# Side-chain recognition between a helical minibinder and a DUF2267 protein

The surface covered by the binder was a largely helical face of a DUF2267 domain-containing protein from Micrococcales, where charged and polar side chains lay among nonpolar ones. The binder was a minibinder of 64 residues that presented two helices to this face. All structures and binding effects described here were computational predictions, and none came from experimental measurement.

Target sequence: MQFDQFVDLVAKRANVPPSRAQTLTYDTLRTLAERISGGEARDLAAQLPAELKPMLSELVEENAEDFDVDEFVRRLAERAGVNEEAAREAARAVMVTLREAVSPGEWDEITSQLSADYNELVGPAAT

Starting binder sequence: SSAQIRYLKRDIAKAKRMIERLEEKYDYLVESGASEEEIAETAKLIKAFKKFLKTLEQELEKAQ

The two are predicted to dock like this:
């Protein structure tokens, strides 16, 4: 999936302008990079358009933090300057688009690192 | 609106920090003798983030 296509899908799914969708994608990938291992963040970046790779490789920390979906949403809301409802909508839009952009094997690796509460962002309703 | 102005200022600051980090990476790659492909890729990213920064700055100007 190309970068412009990724951003346009997020914009449509989150009902925001493309410039806002780009920033929300950036903030969501940064929050995800804190939650998954550094090795998995690098593997994910390898399957993404060049413009998204720095969010996962340039700012990544090696040690994953173990936090639940509510904390994920809180961090995203803080980064993006939106309320938690808007952050949940943005996170779902990004994660659905991410699933479509990466191989099934990479998606399985990412979701294997997430606790079951993350199903509201990555679960069967997204399929 | 004031909410729009707040997130635009935040996003501009984030874009500037990313550009600074990519410029530092560019300088390191050149000094360390990295491949021409890796240097060119980093330069393209700097250009893309500078273009995005200009878009955000124009949106902020319209919102003020």
């Amino acid at each position: 999936m190309q970068f412009d296509q990724f951003v346009d899908l997020v914009a449509k799914r989150a009902n925001v302008p493309p410039s806002r969708a780009q920033t929300l994608t950036y903030d969501t990938l940064r929050t995800l990079a804190e939650r998954i291992s550094g090795g998995e963040a690098r593997d994910l970046a390898a399957q993404l358009p060049a413009e998204l790779k720095p969010m996962l490789s340039e700012l990544v920390e090696e040690n994953a933090e173990d936090f639940d979906v509510d904390e994920f949403v809180r961090r995203l809301a803080e980064r993006a300057g939106v309320n938690e409802e808007a952050a949940r909508e943005a996170a779902r839009a990004v994660m659905v688009t991410l699933r479509e952009a990466v191989s099934p094997g990479e998606w399985d690796e990412i979701t294997s690192q997430l606790s079951a509460d993350y199903n509201e962002l990555v679960g069967p309703a997204a399929t | 609106s004031s909410a729009q102005i707040r997130y635009l200022k935040r996003d501009i600051a984030k874009a500037k920090r990313m550009i600074e980090r990519l410029e530092e990476k560019y300088d390191y790659l050149v000094e360390s003798g990295a491949s021409e492909e890796e240097i060119a890729e980093t330069a393209k990213l700097i250009k893309a983030f500078k273009k995005f920064l200009k878009t955000l700055e124009q949106e902020l100007e319209k919102a003020q």

The binder's first helix ran from target Arg20, Thr23 and Asp27 toward Glu58 and Leu59. Its second helix covered target Ser19, Gln22, Ala50, Glu51 and Met55. Each mutant was made from the running best, initially the starting design, and compared with it.

## 1. Glu41Tyr

Glu41, in the binder's second helix, had no lasting contact with the target. With tyrosine in its place, the binder was predicted to bind worse. The new ring rested against target Ala50, while binder Met18 lost touch with target Tyr26. These small shifts did not clearly explain the decline.

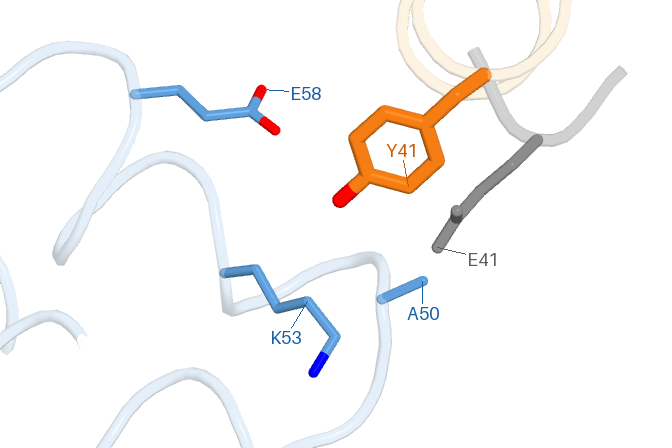
Glu41Tyr near target Ala50, Lys53 and Glu58, with the old side chain gray, the new one orange and target residues blue. Throughout, dashed lines are the polar contacts of just the one model drawn; a bond that most other predictions lack is treated as absent in the text.

## 2. Tyr7Glu and Met18Ile

In the binder's first helix, Tyr7 lay against target Arg20, and Met18 against target Tyr26 and Leu59. The double mutant was expected to fall far behind the running best. No reliable bound arrangement emerged. Glutamate removed an aromatic face and isoleucine put a stiff branch where a flexible chain had been, so either could have been responsible.

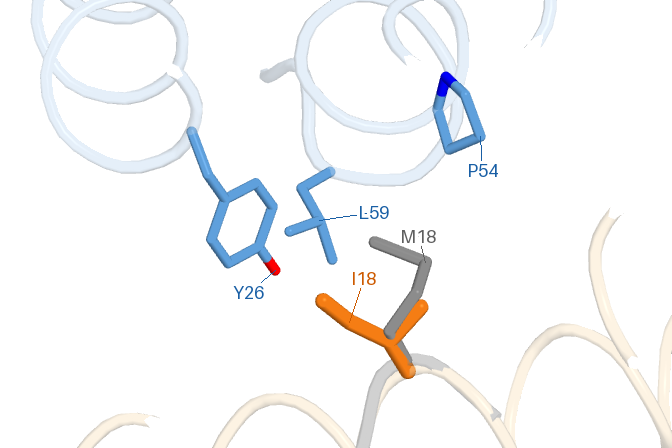
Met18Ile laid onto the earlier design's pose, beside target Tyr26, Pro54 and Leu59.

## 3. Tyr7Arg and Phe49Leu

Binder Tyr7 touched target Arg20, and Phe49, in the second helix, touched target Met55. The bottom line on this pair was much poorer predicted binding. The binder could not be placed with confidence. Arginine may have been repelled by Arg20, or leucine may have filled less space than the ring.

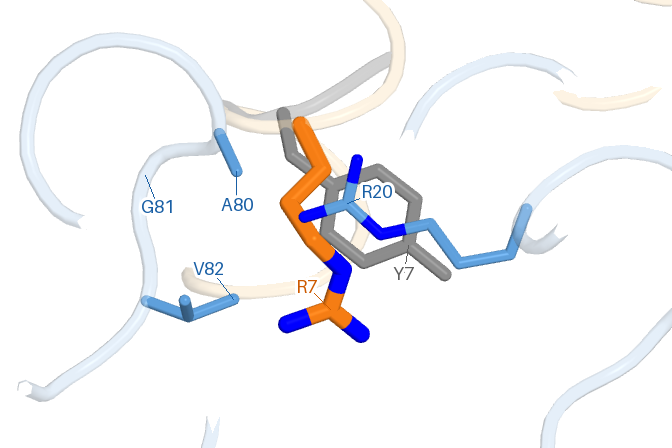
Tyr7Arg laid onto the earlier design's pose, near target Arg20, Ala80, Gly81 and Val82.

## 4. Tyr7His and Leu45Phe

Binder Tyr7 met target Arg20, while Leu45, in the second helix, covered target Ala50 and Glu51. With both mutations made, the modelled binder bound less well.

His7 stayed against Arg20 and hydrogen-bonded to it. Phe45 moved to target Lys53 and Pro54, and binder Phe49 also reached Pro54, but binder Met18 left target Tyr26 and binder Arg21 left target Leu59. The bulkier residue at 45 may have shifted the fit, although its effect was not separated from the histidine's.

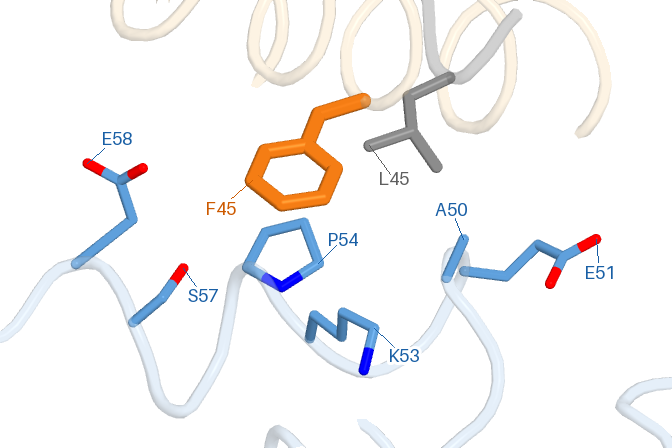
Leu45Phe among target Ala50, Glu51, Lys53, Pro54, Ser57 and Glu58.

## 5. Tyr7Gln and Met18Leu

These mutations replaced the binder's ring beside target Arg20 and its methionine beside target Tyr26 and Leu59. The mutant was predicted to trail the running best by a wide margin. Its position on the target was uncertain. Glutamine was neutral and leucine still hydrophobic, suggesting that shape mattered at one or both sites.

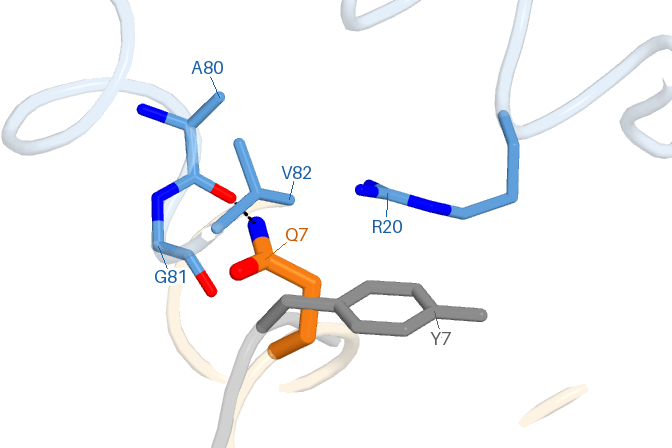
Tyr7Gln near target Arg20, Ala80, Gly81 and Val82.

## 6. Tyr7Arg and Phe49Met

Binder Tyr7 and Phe49 rested on target Arg20 and Met55, respectively. The computed verdict on replacing them was far poorer binding. No dependable complex was obtained. Methionine did no more than leucine to rescue a mutant carrying Arg7, but the cost at position 49 itself remained unknown.

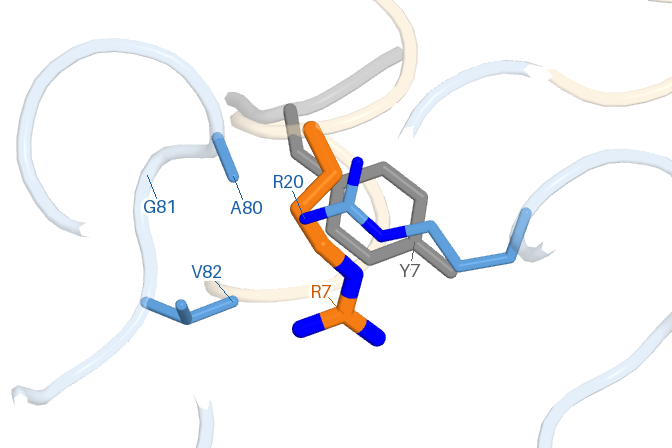
Tyr7Arg laid onto the earlier design's pose, with target Arg20, Ala80, Gly81 and Val82.

## 7. Tyr7Asp and Lys25His

Binder Tyr7 adjoined target Arg20, and Lys25, farther along the first helix, lay against target Glu58 in a salt bridge. Once both were mutated, the binder was expected to bind much more weakly. It found no convincing placement. Short, mostly neutral histidine was probably a poor partner for Glu58, and aspartate lacked tyrosine's broad face, but the two effects could not be separated.

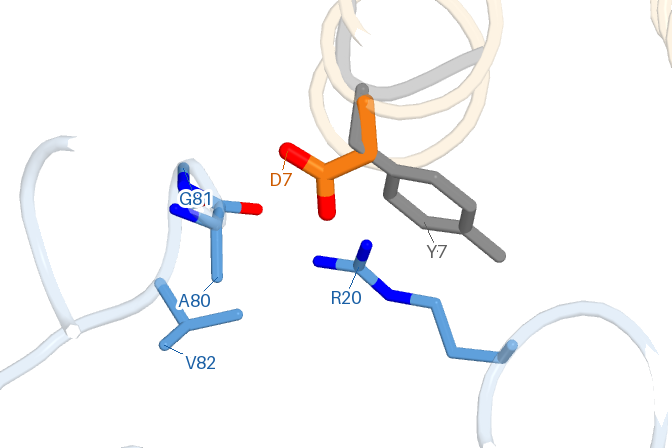
Tyr7Asp laid onto the earlier design's pose, near target Arg20, Ala80, Gly81 and Val82.

## 8. Phe49Arg

Binder Phe49 made a nonpolar contact with target Met55. Tested alone, Phe49Arg came out far behind the running best in the prediction. The binding geometry was left unresolved. Burying a charge beside methionine would carry a heavy desolvation cost, so this site probably needed a hydrophobic side chain.

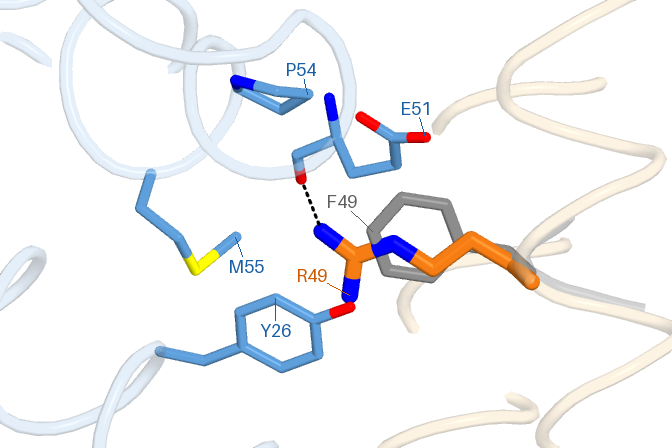
Phe49Arg beside target Tyr26, Glu51, Pro54 and Met55.

## 9. Arg21Phe

Arg21, in the binder's first helix, leaned on target Leu59. For Arg21Phe, the bottom line was greatly improved predicted binding, and the mutant became the running best.

The ring settled against target Glu58, while binder Met18 lost its contacts with target Tyr26 and Leu59. Phenylalanine plausibly covered the aliphatic stem of Glu58 at less cost than a flexible, strongly hydrated arginine, though the contacts alone did not account for so large a gain.

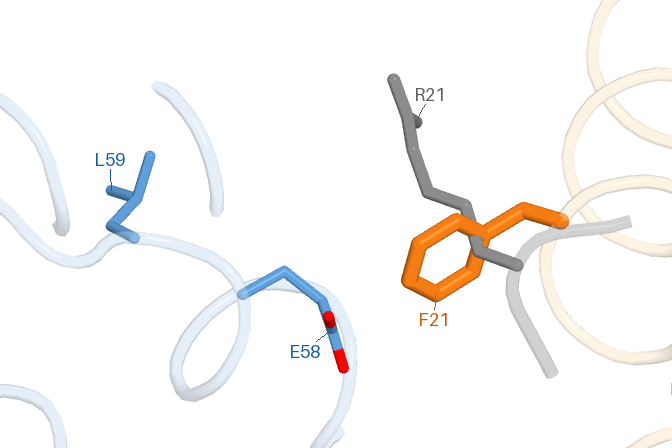
Arg21Phe beside target Glu58 and Leu59.

## 10. Tyr28Arg and Ala48Phe

Tyr28, in the binder's first helix, had no persistent target contact, and Ala48, in the second, only grazed target Glu51. With these mutations added, the binder was predicted to bind better, and both were carried forward alongside Phe21.

Phe48 lay against target Phe3 and Glu51, and binder Lys25 gained contact with target Glu58. Arg28 stayed clear of the target. Added nonpolar burial at 48 was a plausible explanation, but neither mutation was tested alone.

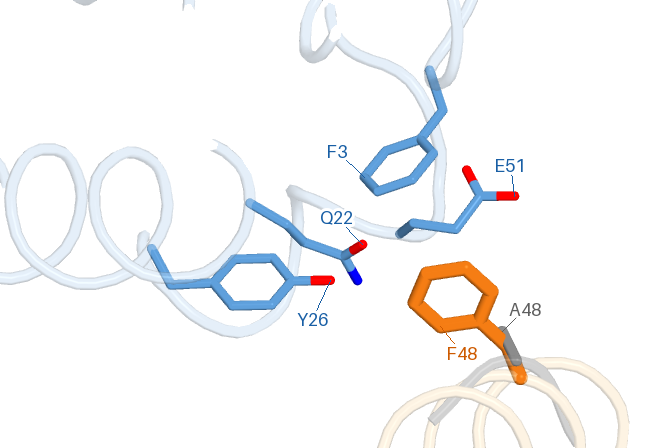
Ala48Phe among target Phe3, Gln22, Tyr26 and Glu51.

## 11. Phe52Ser

Phe52, in the binder's second helix, spanned target Ser19 and Gln22. The serine mutant was expected to land far behind the running best. Ser52 hydrogen-bonded to Gln22 but gave up the ring's packing. One hydrogen bond apparently could not repay that loss, even against polar neighbors.

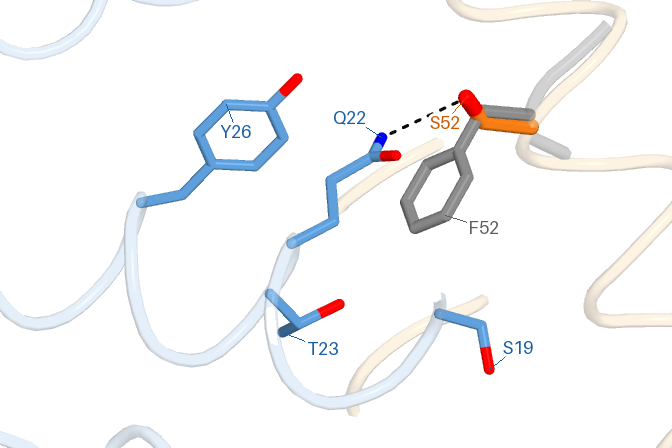
Phe52Ser near target Ser19, Gln22, Thr23 and Tyr26.

## 12. Arg6His

Arg6, early in the binder's first helix, did not regularly touch the target. The net result of Arg6His was essentially unchanged predicted binding, and it was not kept. His6 brushed target Gly81, and binder Arg10 gained a hydrogen bond to the backbone of target Arg79. These contacts were probably too peripheral to matter.

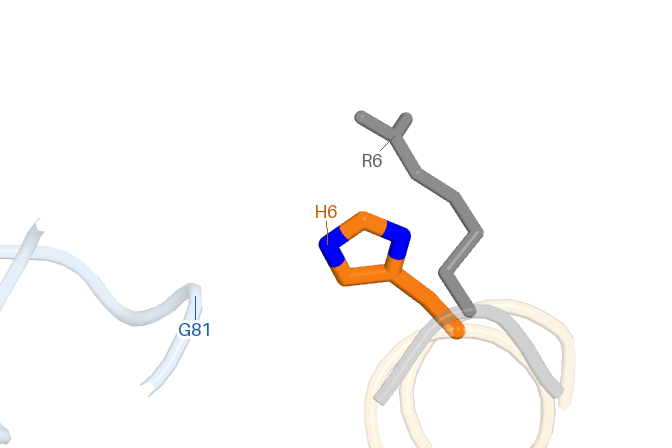
Arg6His near target Gly81.

## 13. Phe52Leu

The ring of binder Phe52 covered target Ser19 and Gln22. With leucine there, modelled binding was much weaker. Leu52 reached Gln22 but not Ser19. Binder Lys14 gained packing against target Asp27, while binder Leu45 lost target Ala50. Together with the serine mutant, this suggested that the site needed a broad, flat side chain as well as a hydrophobic one.

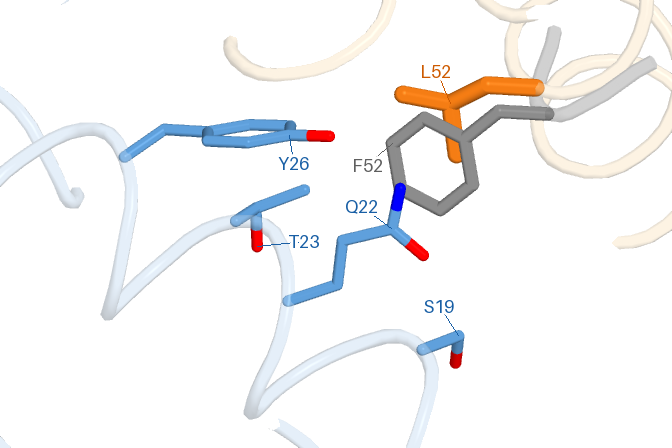
Phe52Leu near target Ser19, Gln22, Thr23 and Tyr26.

## 14. Phe48Tyr

Binder Phe48 sat against target Phe3 and Glu51. The tyrosine mutant was predicted to finish behind the running best. Tyr48 kept both contacts and added a hydrogen bond to target Gln22, while binder Leu45 gained target Glu51. The contacts did not explain the loss, though desolvating the hydroxyl may have cost more than its bond returned.

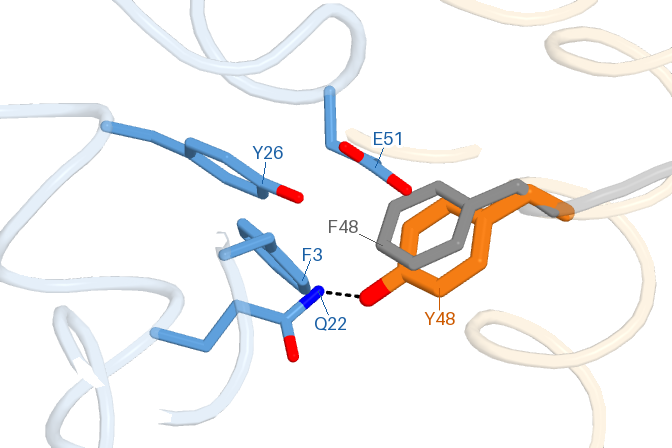
Phe48Tyr among target Phe3, Gln22, Tyr26 and Glu51.

## 15. Ser35Pro

Ser35 lay in the loop between the binder's helices, away from the target. The computed verdict on Ser35Pro was about equal binding, and serine was retained. Proline made no lasting contact either, and the loop apparently tolerated its rigidity.

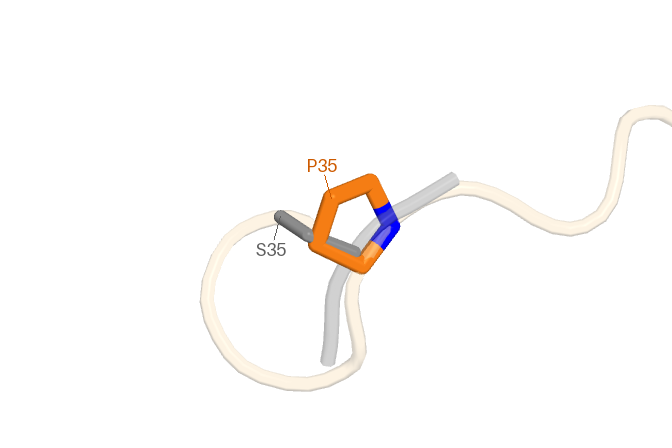
Ser35Pro, with no target residue close enough to be drawn.

## 16. Phe48Lys and Phe52Met

Binder Phe48 touched target Phe3 and Glu51, and Phe52 touched target Ser19 and Gln22. With both rings replaced, the binder was expected to bind far worse. No trustworthy placement remained. Losing two aromatic faces a helical turn apart probably undermined the second helix's fit, though each mutation's share was unknown.

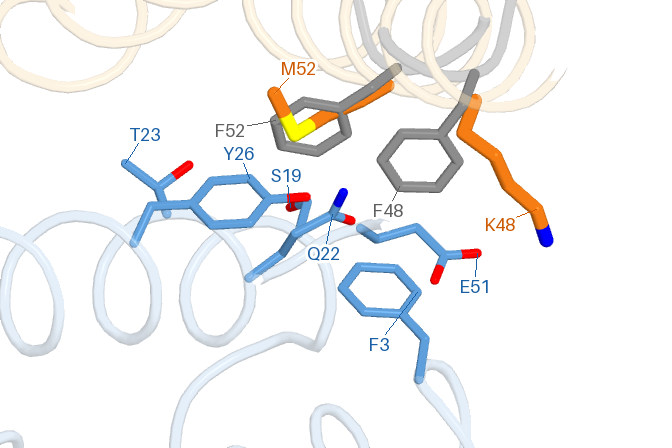
Phe48Lys and Phe52Met near target Phe3, Ser19, Gln22, Thr23, Tyr26 and Glu51.

## What the target favored

The best design overall was mutant 10, carrying Arg21Phe, Tyr28Arg and Ala48Phe. Its interface was modelled with confidence, and it was predicted to bind far better than the starting design.

Final binder sequence: SSAQIRYLKRDIAKAKRMIEFLEEKYDRLVESGASEEEIAETAKLIKFFKKFLKTLEQELEKAQ

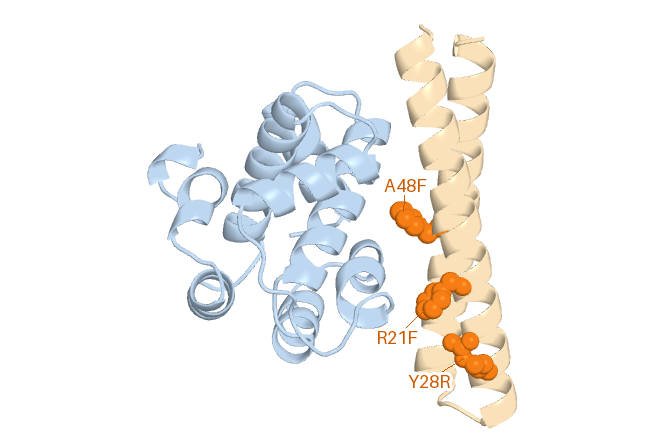
The final complex, with the target pale blue, the binder pale orange and side chains that differ from the start shown as orange spheres.

The predictions favored phenylalanine at three binder positions: 21 against target Glu58 and Leu59, 48 against Phe3 and Glu51, and 52 across Ser19 and Gln22. Nonpolar residues filled in the final interface, with binder Met18 now on target Pro54 and Met55, Phe49 on Tyr26, and Leu45 on Ala50. Keeping binder Tyr7 against target Arg20 also looked prudent, although it, like Met18, Lys25 and Leu45, was only ever changed in double mutants.

Salt bridges joined binder Asp11, Lys14 and Lys25 to target Arg20, Asp27 and Glu58, respectively. Binder Arg10 and Lys14 hydrogen-bonded to the target backbone at Glu78 and Arg79, and binder Asp11 and Glu59 to target Thr23 and Ser19. Apart from Lys25, these binder residues were never varied.

Binder positions 6 and 35 tolerated the mutations tried. The predictions argued against arginine at 49, smaller side chains at 52, a hydroxyl on the ring at 48 and tyrosine at 41. Overall, they favored well-placed nonpolar rings over extra hydrogen bonds.